# Mutating an antibody Fv against an acyl-CoA thioesterase

The target was an acyl-CoA thioesterase from Sphingomonadales, possibly one domain of it: MADSFRMALNPAPEDIDENGHVNNIVYVKWLQDVATSHWAAIAPAEAQARYLWVISRQEIDYRAPSFAGETLQAETWAENPKGARFDRYTRITGPDGSLRVQAKTTWVIMDRELKRPARLRPELIALFLKS

The starting antibody had these heavy and light variable domains: VH: EVQLVESGGGVVQPGGSLRLSCAASGFTVSNSSMHWVRQAPGKGLEWVSVIYANGVGPYYADSVKGRFSISRDDSKNSLYLQMNSLRTEDTALYYCAKTEMLYVPTPKSTSFAMGVWGQGTTVTVSS VL: QSVLTQPPSASGTPGQRVTISCSGSSSNIIAIFINWYQQLPGTAPKLLIYSNDYRPSGVPDRFSGSKSGTSASLAISGLQSEDEADYYCAALGDDNKWVFGGGTKLTVL

Predicted starting complex, target first:
Amino acid sequence: MADSFRMALNPAPEDIDENGHVNNIVYVKWLQDVATSHWAAIAPAEAQARYLWVISRQEIDYRAPSFAGETLQAETWAENPKGARFDRYTRITGPDGSLRVQAKTTWVIMDRELKRPARLRPELIALFLKS
Amino acid sequence: EVQLVESGGGVVQPGGSLRLSCAASGFTVSNSSMHWVRQAPGKGLEWVSVIYANGVGPYYADSVKGRFSISRDDSKNSLYLQMNSLRTEDTALYYCAKTEMLYVPTPKSTSFAMGVWGQGTTVTVSS
Amino acid sequence: QSVLTQPPSASGTPGQRVTISCSGSSSNIIAIFINWYQQLPGTAPKLLIYSNDYRPSGVPDRFSGSKSGTSASLAISGLQSEDEADYYCAALGDDNKWVFGGGTKLTVL
Repeated sequence: MADSFRMALNPAPEDIDENGHVNNIVYVKWLQDVATSHWAAIAPAEAQARYLWVISRQEIDYRAPSFAGETLQAETWAENPKGARFDRYTRITGPDGSLRVQAKTTWVIMDRELKRPARLRPELIALFLKS
Repeated sequence: EVQLVESGGGVVQPGGSLRLSCAASGFTVSNSSMHWVRQAPGKGLEWVSVIYANGVGPYYADSVKGRFSISRDDSKNSLYLQMNSLRTEDTALYYCAKTEMLYVPTPKSTSFAMGVWGQGTTVTVSS
Repeated sequence: QSVLTQPPSASGTPGQRVTISCSGSSSNIIAIFINWYQQLPGTAPKLLIYSNDYRPSGVPDRFSGSKSGTSASLAISGLQSEDEADYYCAALGDDNKWVFGGGTKLTVL
């Protein structure tokens, strides 16, 4: 069972476009921030020192706008490990419970020293699928 | 105490129209996301429509889109469902429901669910 | 459009543990967070479980939820006669629309 990670997102004034909405580029940054924060929270220091993650594909759906002064909530989890690849799903919801953005991001685990893809071993997968 | 009271149900012919009302007390309708959910006799729950607190949407089930319209009136603290071009399959008990913000302790965050329900108002569409 | 599938019925005797499943209609649908509702005969639905496995205040701890992939489960331990009801899973879809499962009628024998 996938274990979810949750994180608050607070638009800054510079994140708001001329239409009064959170700029789509800001969501791209937030999706990476949420993924990085999740890894930092669940991975042992040894794994964080040995591995890093790079994006190979990102699919983002912009379902509704977000506005200045809102506190948004990101919820993220990982599924479907395959070789060096892991699919990450993220939902960003508003304070009213509506879905603002959803994304599927395919991450590749990399060995920092060897500078190439590493194998997703069972113990690494288990960090994301605690049940 | 938070309460929802539906009214406006009745018997109407196919092709007719009806407006349902949901009077809210104990909270401000404009601060909450509000839903209509229906239940045909002897059948399960079917979500019909939502209006989110920040004006996102509204959204409708495919079965009613283009025929039904959800709205609210903040001065009367009420939610409405305008139902047009009614069909026999729209016969149901119609519930009004309020989204609750629900605490999730680890990590500290919020989840959402339809936590407060009215008792429903019956709509019968028959010739 | 998302569909949540439940068995139409379930049964048990007092004191037993009963589980009710809820699954997505497509292998590619990731059921994100499941809520569960109890509907006693002749009454409005009542929220029983939110966010897969959390109980609102006032719901006994013999009710529990879990989720694995596209499948969720409601478990009722120490089954009591007053648990006889219809049970529905529900989720927010990726299109800002909600969906209910078809419902499960639980009979306590």

Let us first look at the site. The heavy chain gathered around a target loop running from Pro95 to Ser98, while its CDR-H3 reached across to Arg6 and Gln73. The light chain lay over the strand residues Glu75, Trp77 and Arg91, and also met Arg63, Leu99 and Gln102.

Antibody residues carry the prefix H: or L: and are numbered sequentially along each chain, while target residues have no prefix. All structures and binding effects came from evaluating modelled interfaces, not from experiments. Each design was compared with the reference, the best design up to that point.

## Histidine in place of H:Tyr52, serine in place of H:Tyr59, glycine in place of H:Ser109

This design underperformed badly in silico, and the start remained the reference. H:Tyr52 had rested against Asp96, Gly97 and Ser98, H:Tyr59 had grazed Arg63 and Ala64, and H:Ser109 had hydrogen-bonded to Arg6. The mutant could not be placed reliably, so we can only suspect that smaller side chains left too little support.

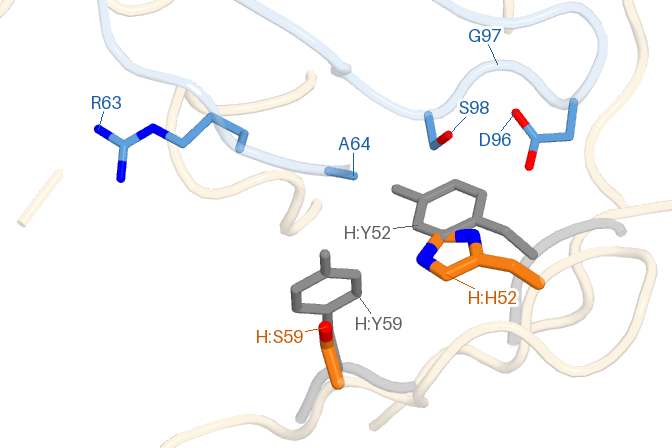
Histidine at H:52 and serine at H:59 are overlaid on the reference pose near Arg63, Ala64 and Asp96 to Ser98, with old side chains gray, new ones orange and target residues blue. These views use one predicted model apiece and draw its polar contacts as dashes; only those that persist from model to model count as bonds in the text.

## Histidine in place of H:Asn54, proline in place of H:Tyr59, tyrosine in place of L:Phe33

These mutations were predicted to weaken binding greatly, leaving no dependable pose. H:Asn54 had hydrogen-bonded to Glu70 and, through its backbone, to Asp96, while L:Phe33 had lain against Ser4 and Glu75. Histidine may not have matched the asparagine's geometry, and proline could have distorted the backbone.

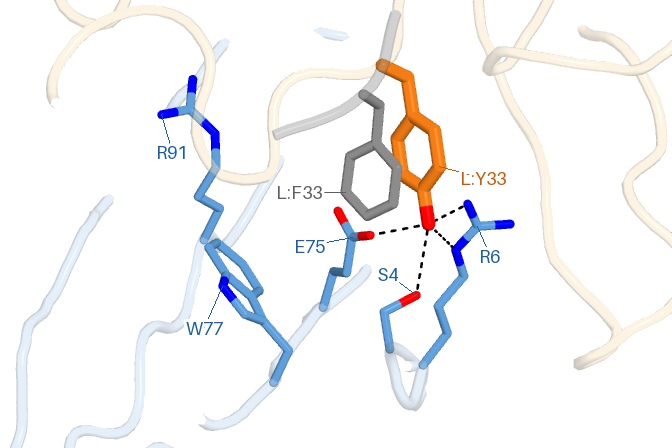
Tyrosine replaces L:Phe33 near Ser4, Arg6, Glu75, Trp77 and Arg91.

## Glutamate in place of H:Ser33, tyrosine in place of L:Gly93, glutamate in place of L:Asp94

The design ranked far worse, and its position on the target was uncertain. H:Ser33 had hydrogen-bonded to the backbone of Asp96, L:Gly93 had brushed Leu99, and L:Asp94 had engaged Arg63 and Gln102. All three side chains grew, so crowding was plausible, as was repulsion between H:Glu33 and Asp96.

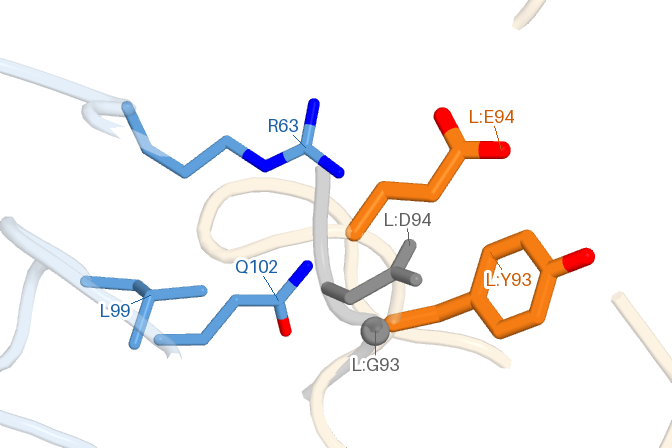
Glutamate at L:94 and tyrosine at L:93 are overlaid on the reference pose near Arg63, Leu99 and Gln102.

## Methionine in place of H:Thr99, tyrosine in place of H:Ser109, histidine in place of L:Phe33

This design was predicted to bind much more tightly and became the reference. H:Tyr109 gave up the serine's hydrogen bond to Arg6, but lay against both Arg6 and Gln73 and hydrogen-bonded to Glu75. L:His33 lost the contact with Ser4 while offering Glu75 a hydrogen bond that phenylalanine could not make. H:Met99 just reached Asp96 and Gly97, where threonine had made no lasting contact.

Elsewhere, L:Asp94 gained a salt bridge to Arg63, H:Val56 reached Arg100, and L:Ile29 met Tyr89. Broader packing and polar partners for Glu75 probably helped, although no single mutation could take the credit.

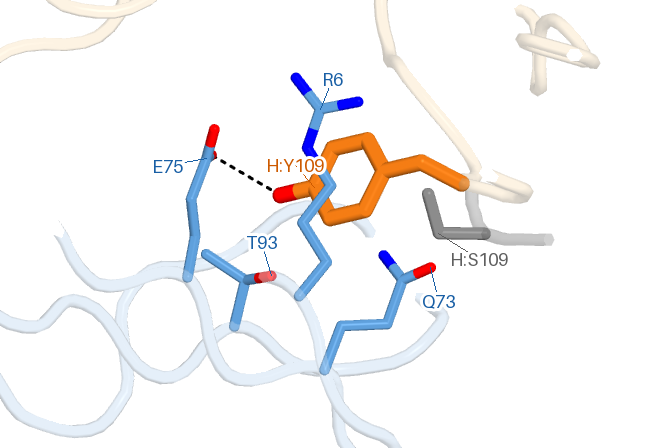
Tyrosine replaces H:Ser109 near Arg6, Gln73, Glu75 and Thr93.

## Tyrosine in place of H:Phe112, leucine in place of L:Asn96

The pair was expected to hurt severely, and no convincing pose emerged. H:Phe112 had covered Pro95, Asp96 and Gly97, perhaps leaving no room for a hydroxyl. L:Asn96 had touched Ser98 and Leu99 and hydrogen-bonded to the latter's backbone, which a leucine side chain cannot do.

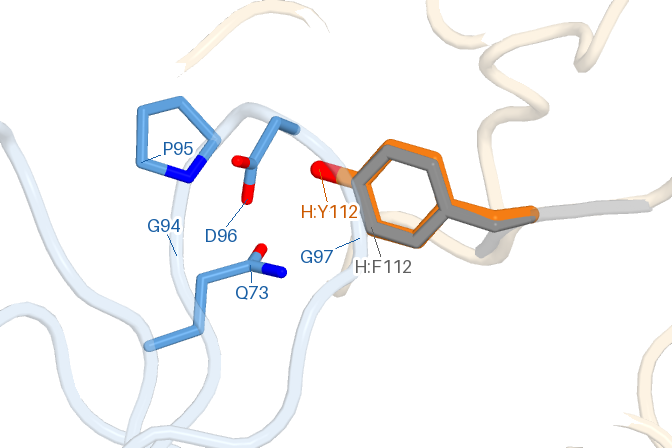
Tyrosine at H:112 is overlaid on the reference pose beside Gln73 and Gly94 to Gly97.

## Valine in place of H:Tyr59 and H:Tyr109, asparagine in place of H:Phe112, alanine in place of L:Leu92

Much weaker binding was predicted here. H:Val109 kept Arg6 and Gln73 and added Met7, but lost the bond to Glu75. H:Asn112 still touched Gly97 and hydrogen-bonded to the Pro95 backbone, yet covered less of the loop. Light contacts at H:59 and L:92 vanished, as did the L:Asp94 salt bridge and the L:Ile29 contact. New contacts from L:Ile30 to Trp77 and L:Ser51 to Arg6 apparently did not compensate.

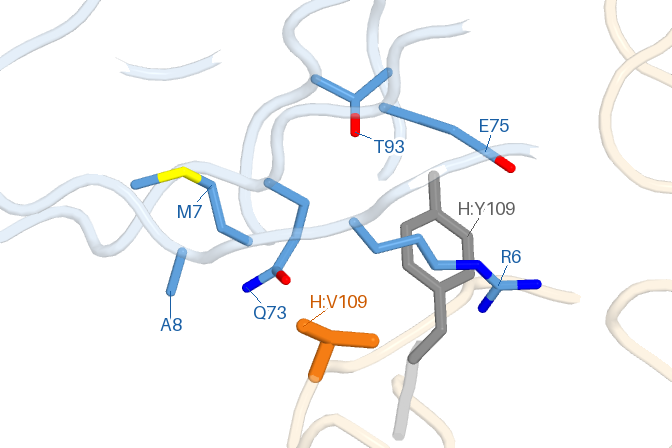
Valine replaces H:Tyr109 near Arg6, Met7, Gln73 and Glu75.

## Glutamate in place of H:Pro107, lysine in place of H:Tyr109, tyrosine in place of L:Leu92, serine in place of L:Gly93

This combination ranked far worse and could not be docked with certainty. H:Pro107, L:Leu92 and L:Gly93 had made only glancing contacts. Lysine removed the ring lying against Arg6 and Gln73, and its positive charge may have been unwelcome beside the arginine.

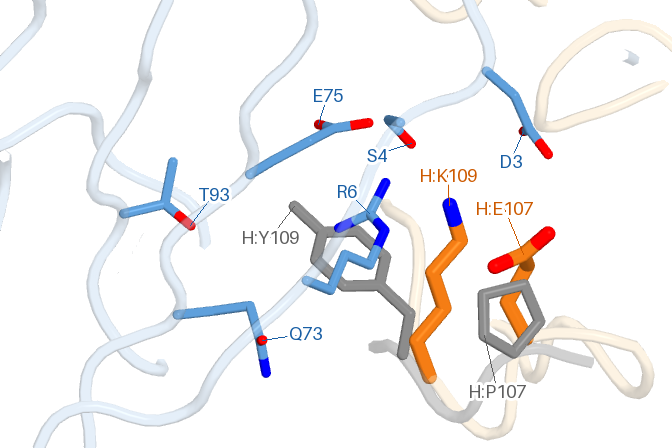
Lysine at H:109 and glutamate at H:107 appear near Asp3, Arg6, Gln73 and Glu75.

## Leucine in place of H:Tyr52, tyrosine in place of H:Met101, threonine in place of H:Tyr109, histidine in place of H:Thr110

In silico, this design underperformed by a wide margin, with no trustworthy pose. It removed the rings facing the Asp96 loop and Arg6, and added bulk where H:Met101 had skimmed Pro95. H:Thr110 had bonded to Gln73 through its backbone, so any harm there may have been indirect.

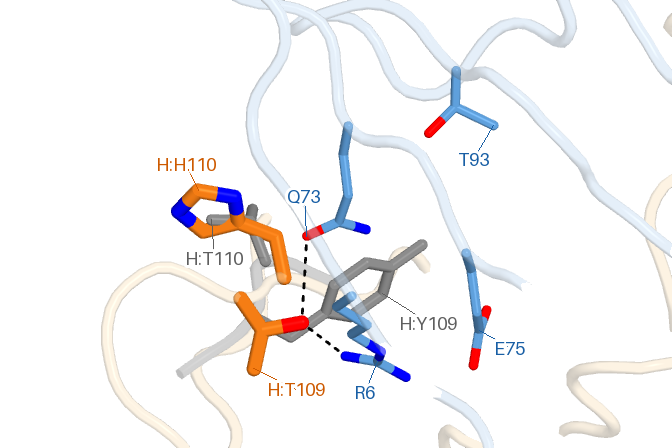
Threonine at H:109 and histidine at H:110 appear near Arg6, Gln73, Glu75 and Thr93.

## Phenylalanine in place of H:Tyr52, glutamine in place of H:Tyr109, aspartate in place of L:Asn96

Binding was predicted to weaken sharply, and the pose was unresolved. H:Phe52 kept a ring for the Asp96 loop, but H:Gln109 offered none to Arg6. Aspartate at L:96 lacked the amide donor that may have served the Leu99 backbone. Any of these could have mattered.

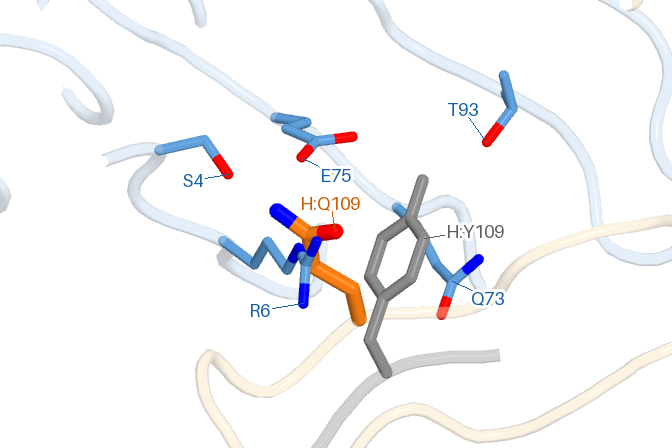
Glutamine at H:109 is overlaid on the reference pose near Arg6, Gln73 and Glu75.

## Alanine in place of H:Ser33, aspartate in place of H:Tyr52, serine in place of L:Gly93

These mutations were expected to hurt greatly, and modelling found no reliable arrangement. Alanine removed the hydroxyl that had bonded to the Asp96 backbone, while aspartate put a negative charge where a ring had rested on that acidic residue. Both plausibly loosened the hold on the loop.

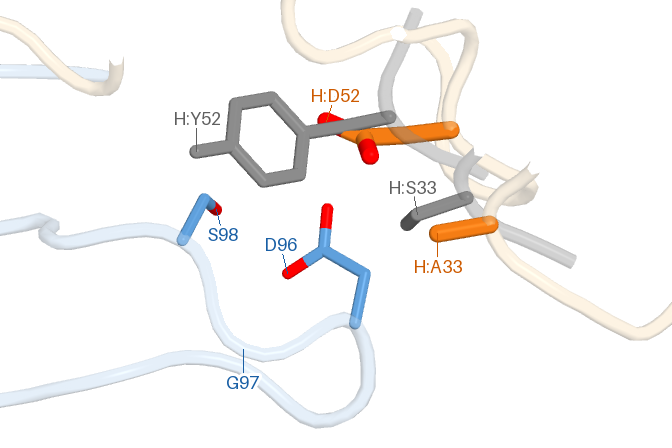
Aspartate at H:52 and alanine at H:33 appear beside Asp96, Gly97 and Ser98.

## Glutamine in place of H:Val56, serine in place of H:Tyr109, lysine in place of L:Asn28, valine in place of L:Gly93

The design ranked far worse. H:Gln56 kept Ala64 and Ser98 and hydrogen-bonded to the Pro65 backbone, but lost Arg100. H:Ser109 retained only Arg6, giving up Gln73 and Glu75. L:Lys28 stayed clear of the target, and L:Val93 only brushed Arg91 and Leu99. The lost contacts seemed to outweigh the new bond.

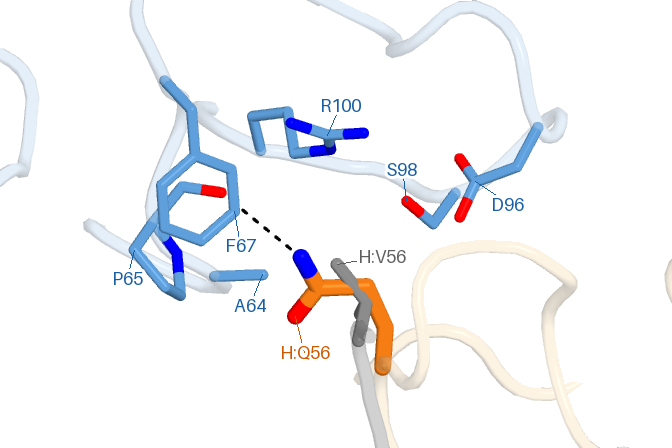
Glutamine replaces H:Val56 near Ala64, Pro65, Ser98 and Arg100.

## Phenylalanine in place of H:Tyr59, alanine in place of H:Val104, glycine in place of L:Asn28

Predicted binding was essentially unchanged, so the reference stayed. Faint contacts from H:59 to Arg63 and Ala64 and from H:104 to Arg6 disappeared, and L:28 had none to lose. H:Tyr109 also lost its hydrogen bond to Glu75, which suggested that this bond was dispensable.

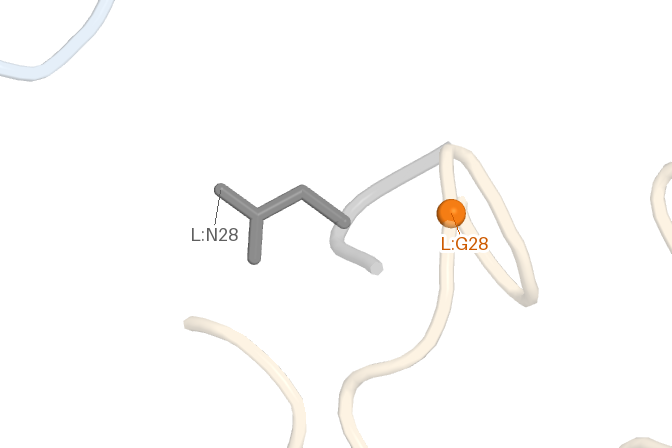
Glycine replaces L:Asn28, with the old binder overlaid on the new pose and no target residue close enough to draw.

## Glutamine in place of H:Pro107, isoleucine in place of L:Ala31, valine in place of L:Ile32, asparagine in place of L:Tyr54

This design outperformed the reference in silico and replaced it. Where proline had only skimmed Arg6, H:Gln107 lay against it and formed a hydrogen bond, as an amide oxygen readily does with arginine. L:Val32 kept Trp77 and Arg91 but left Glu75, and L:Ile29 lost Tyr89. Neither L:31 nor L:54 made lasting contact. The glutamine was the likeliest contributor, though it was never tested alone.

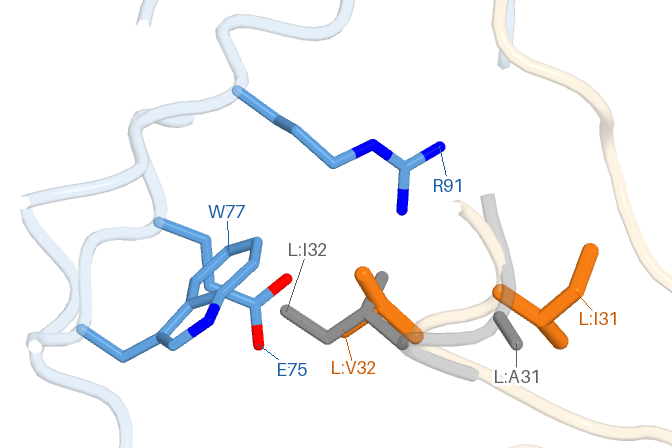
Valine at L:32 and isoleucine at L:31 appear near Glu75, Trp77 and Arg91.

## Alanine in place of H:Met101, isoleucine in place of H:Val104

The pair was predicted to strengthen binding, and both mutations entered the reference. H:Ala101 lost the methionine's faint contact with Pro95, and neither residue at H:104 held the target steadily. The contacts did not explain the gain.

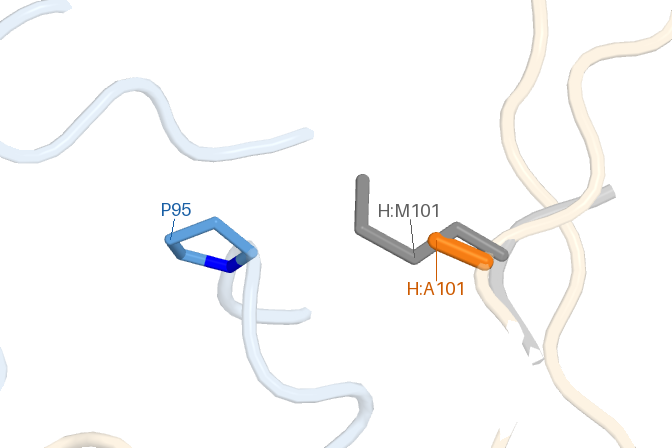
Alanine replaces H:Met101 near Pro95.

## Glutamine in place of H:Met99, leucine in place of H:Tyr109, proline in place of L:His33

This design was predicted to bind more weakly. H:Gln99 gained a hydrogen bond to the Asp96 backbone, and H:Leu109 kept Arg6 and Gln73, the tyrosine's only partners by now. L:Pro33, however, lost the bond to Glu75. L:Ile30 and L:Val32 both left Trp77, and H:Tyr52 left Gly97, although L:Ile31 reached Trp77 and the H:Gln107 backbone bonded to Arg6. Proline may have rearranged CDR-L1.

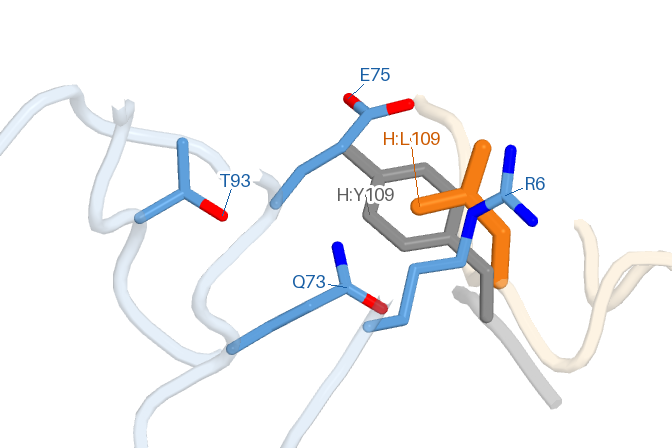
Leucine replaces H:Tyr109 near Arg6, Gln73, Glu75 and Thr93.

## Tyrosine in place of H:Val56, histidine in place of H:Tyr109, alanine in place of L:Asp94

The design underperformed in silico. H:Tyr56 kept Ala64 but traded Ser98 and Arg100 for Pro65, while H:His109 preserved the tyrosine's contacts. L:Ala94 retained the backbone bond to Arg63 but lost the salt bridge and all contact with Gln102. H:Asn54 exchanged its bond to Glu70 for one to Asp96. Removing a carboxylate with two polar partners was a plausible cost.

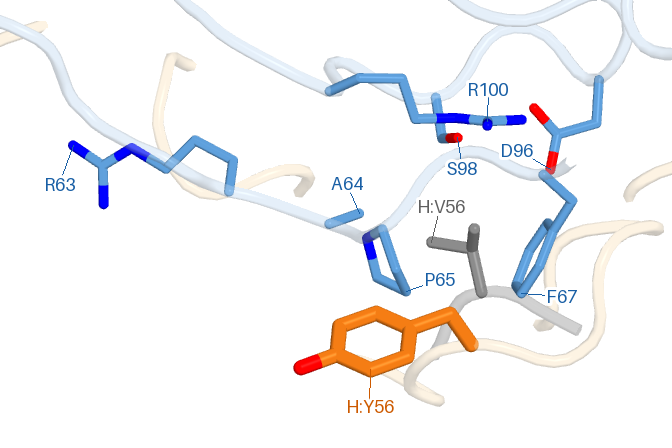
Tyrosine replaces H:Val56 near Ala64, Pro65, Ser98 and Arg100.

## Glutamate in place of H:Gln107, serine in place of H:Tyr109, isoleucine in place of L:Val32

These mutations ranked worse and were not kept. H:Glu107 formed a salt bridge with Arg6, and L:His33 gained packing against Glu75. But H:Ser109 lost Gln73, L:Ile32 lost Arg91, and L:Ile30 left Trp77. The new ion pair apparently could not make up for thinner packing.

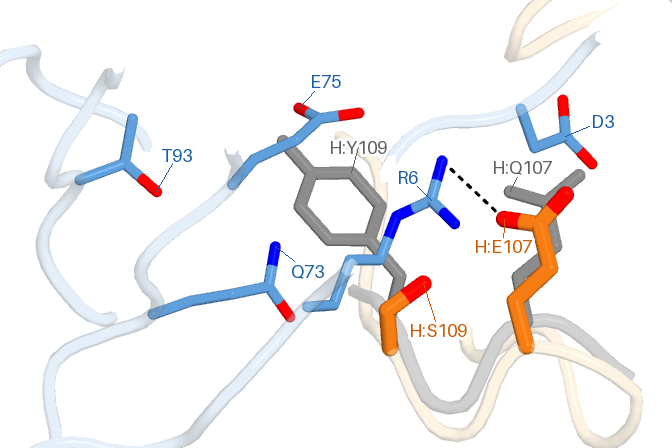
Serine at H:109 and glutamate at H:107 appear near Asp3, Arg6, Gln73 and Glu75.

## The best design and what the predictions favored

The best design was the one that introduced H:Ala101 and H:Ile104. It also carried H:Met99, H:Gln107, H:Tyr109, L:Ile31, L:Val32, L:His33 and L:Asn54, and it ranked far better than the start, with a confidently modelled interface.

Its sequences were: VH: EVQLVESGGGVVQPGGSLRLSCAASGFTVSNSSMHWVRQAPGKGLEWVSVIYANGVGPYYADSVKGRFSISRDDSKNSLYLQMNSLRTEDTALYYCAKMEALYIPTQKYTSFAMGVWGQGTTVTVSS VL: QSVLTQPPSASGTPGQRVTISCSGSSSNIIIVHINWYQQLPGTAPKLLIYSNDNRPSGVPDRFSGSKSGTSASLAISGLQSEDEADYYCAALGDDNKWVFGGGTKLTVL

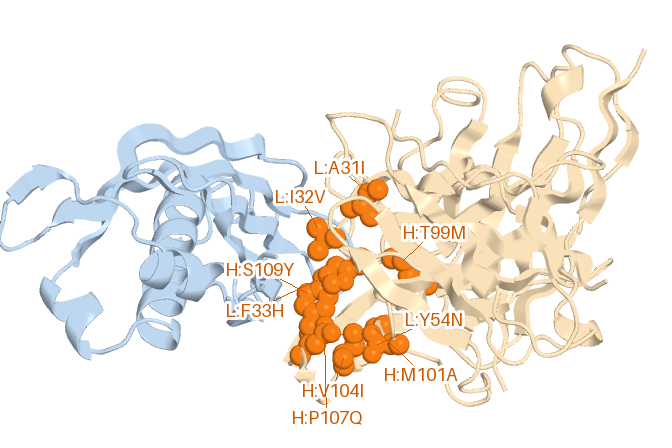
The whole complex shows the target in pale blue, the binder in pale orange and side chains that differ from the start as orange spheres.

So what did this target want? Mutations always came in groups, so the answer is an inference. Around Asp96, the predictions favored rings at H:52 and H:112, small polar partners at H:33 and H:54, and a compact valine at H:56. Near Arg6 and Gln73, they favored glutamine at H:107 and tyrosine at H:109, beside the backbone bond from H:Thr110. Every design that replaced that tyrosine ranked worse.

On the light chain, they favored aliphatic side chains at L:30 and L:32 over Trp77, histidine at L:33 for Glu75, aspartate at L:94 for Arg63 and Gln102, and asparagine at L:96 for the Leu99 backbone. They disfavored designs that put acids at H:33 or H:52 beside Asp96, placed proline at L:33, enlarged L:Gly93, or gave up broad packing for an isolated polar contact.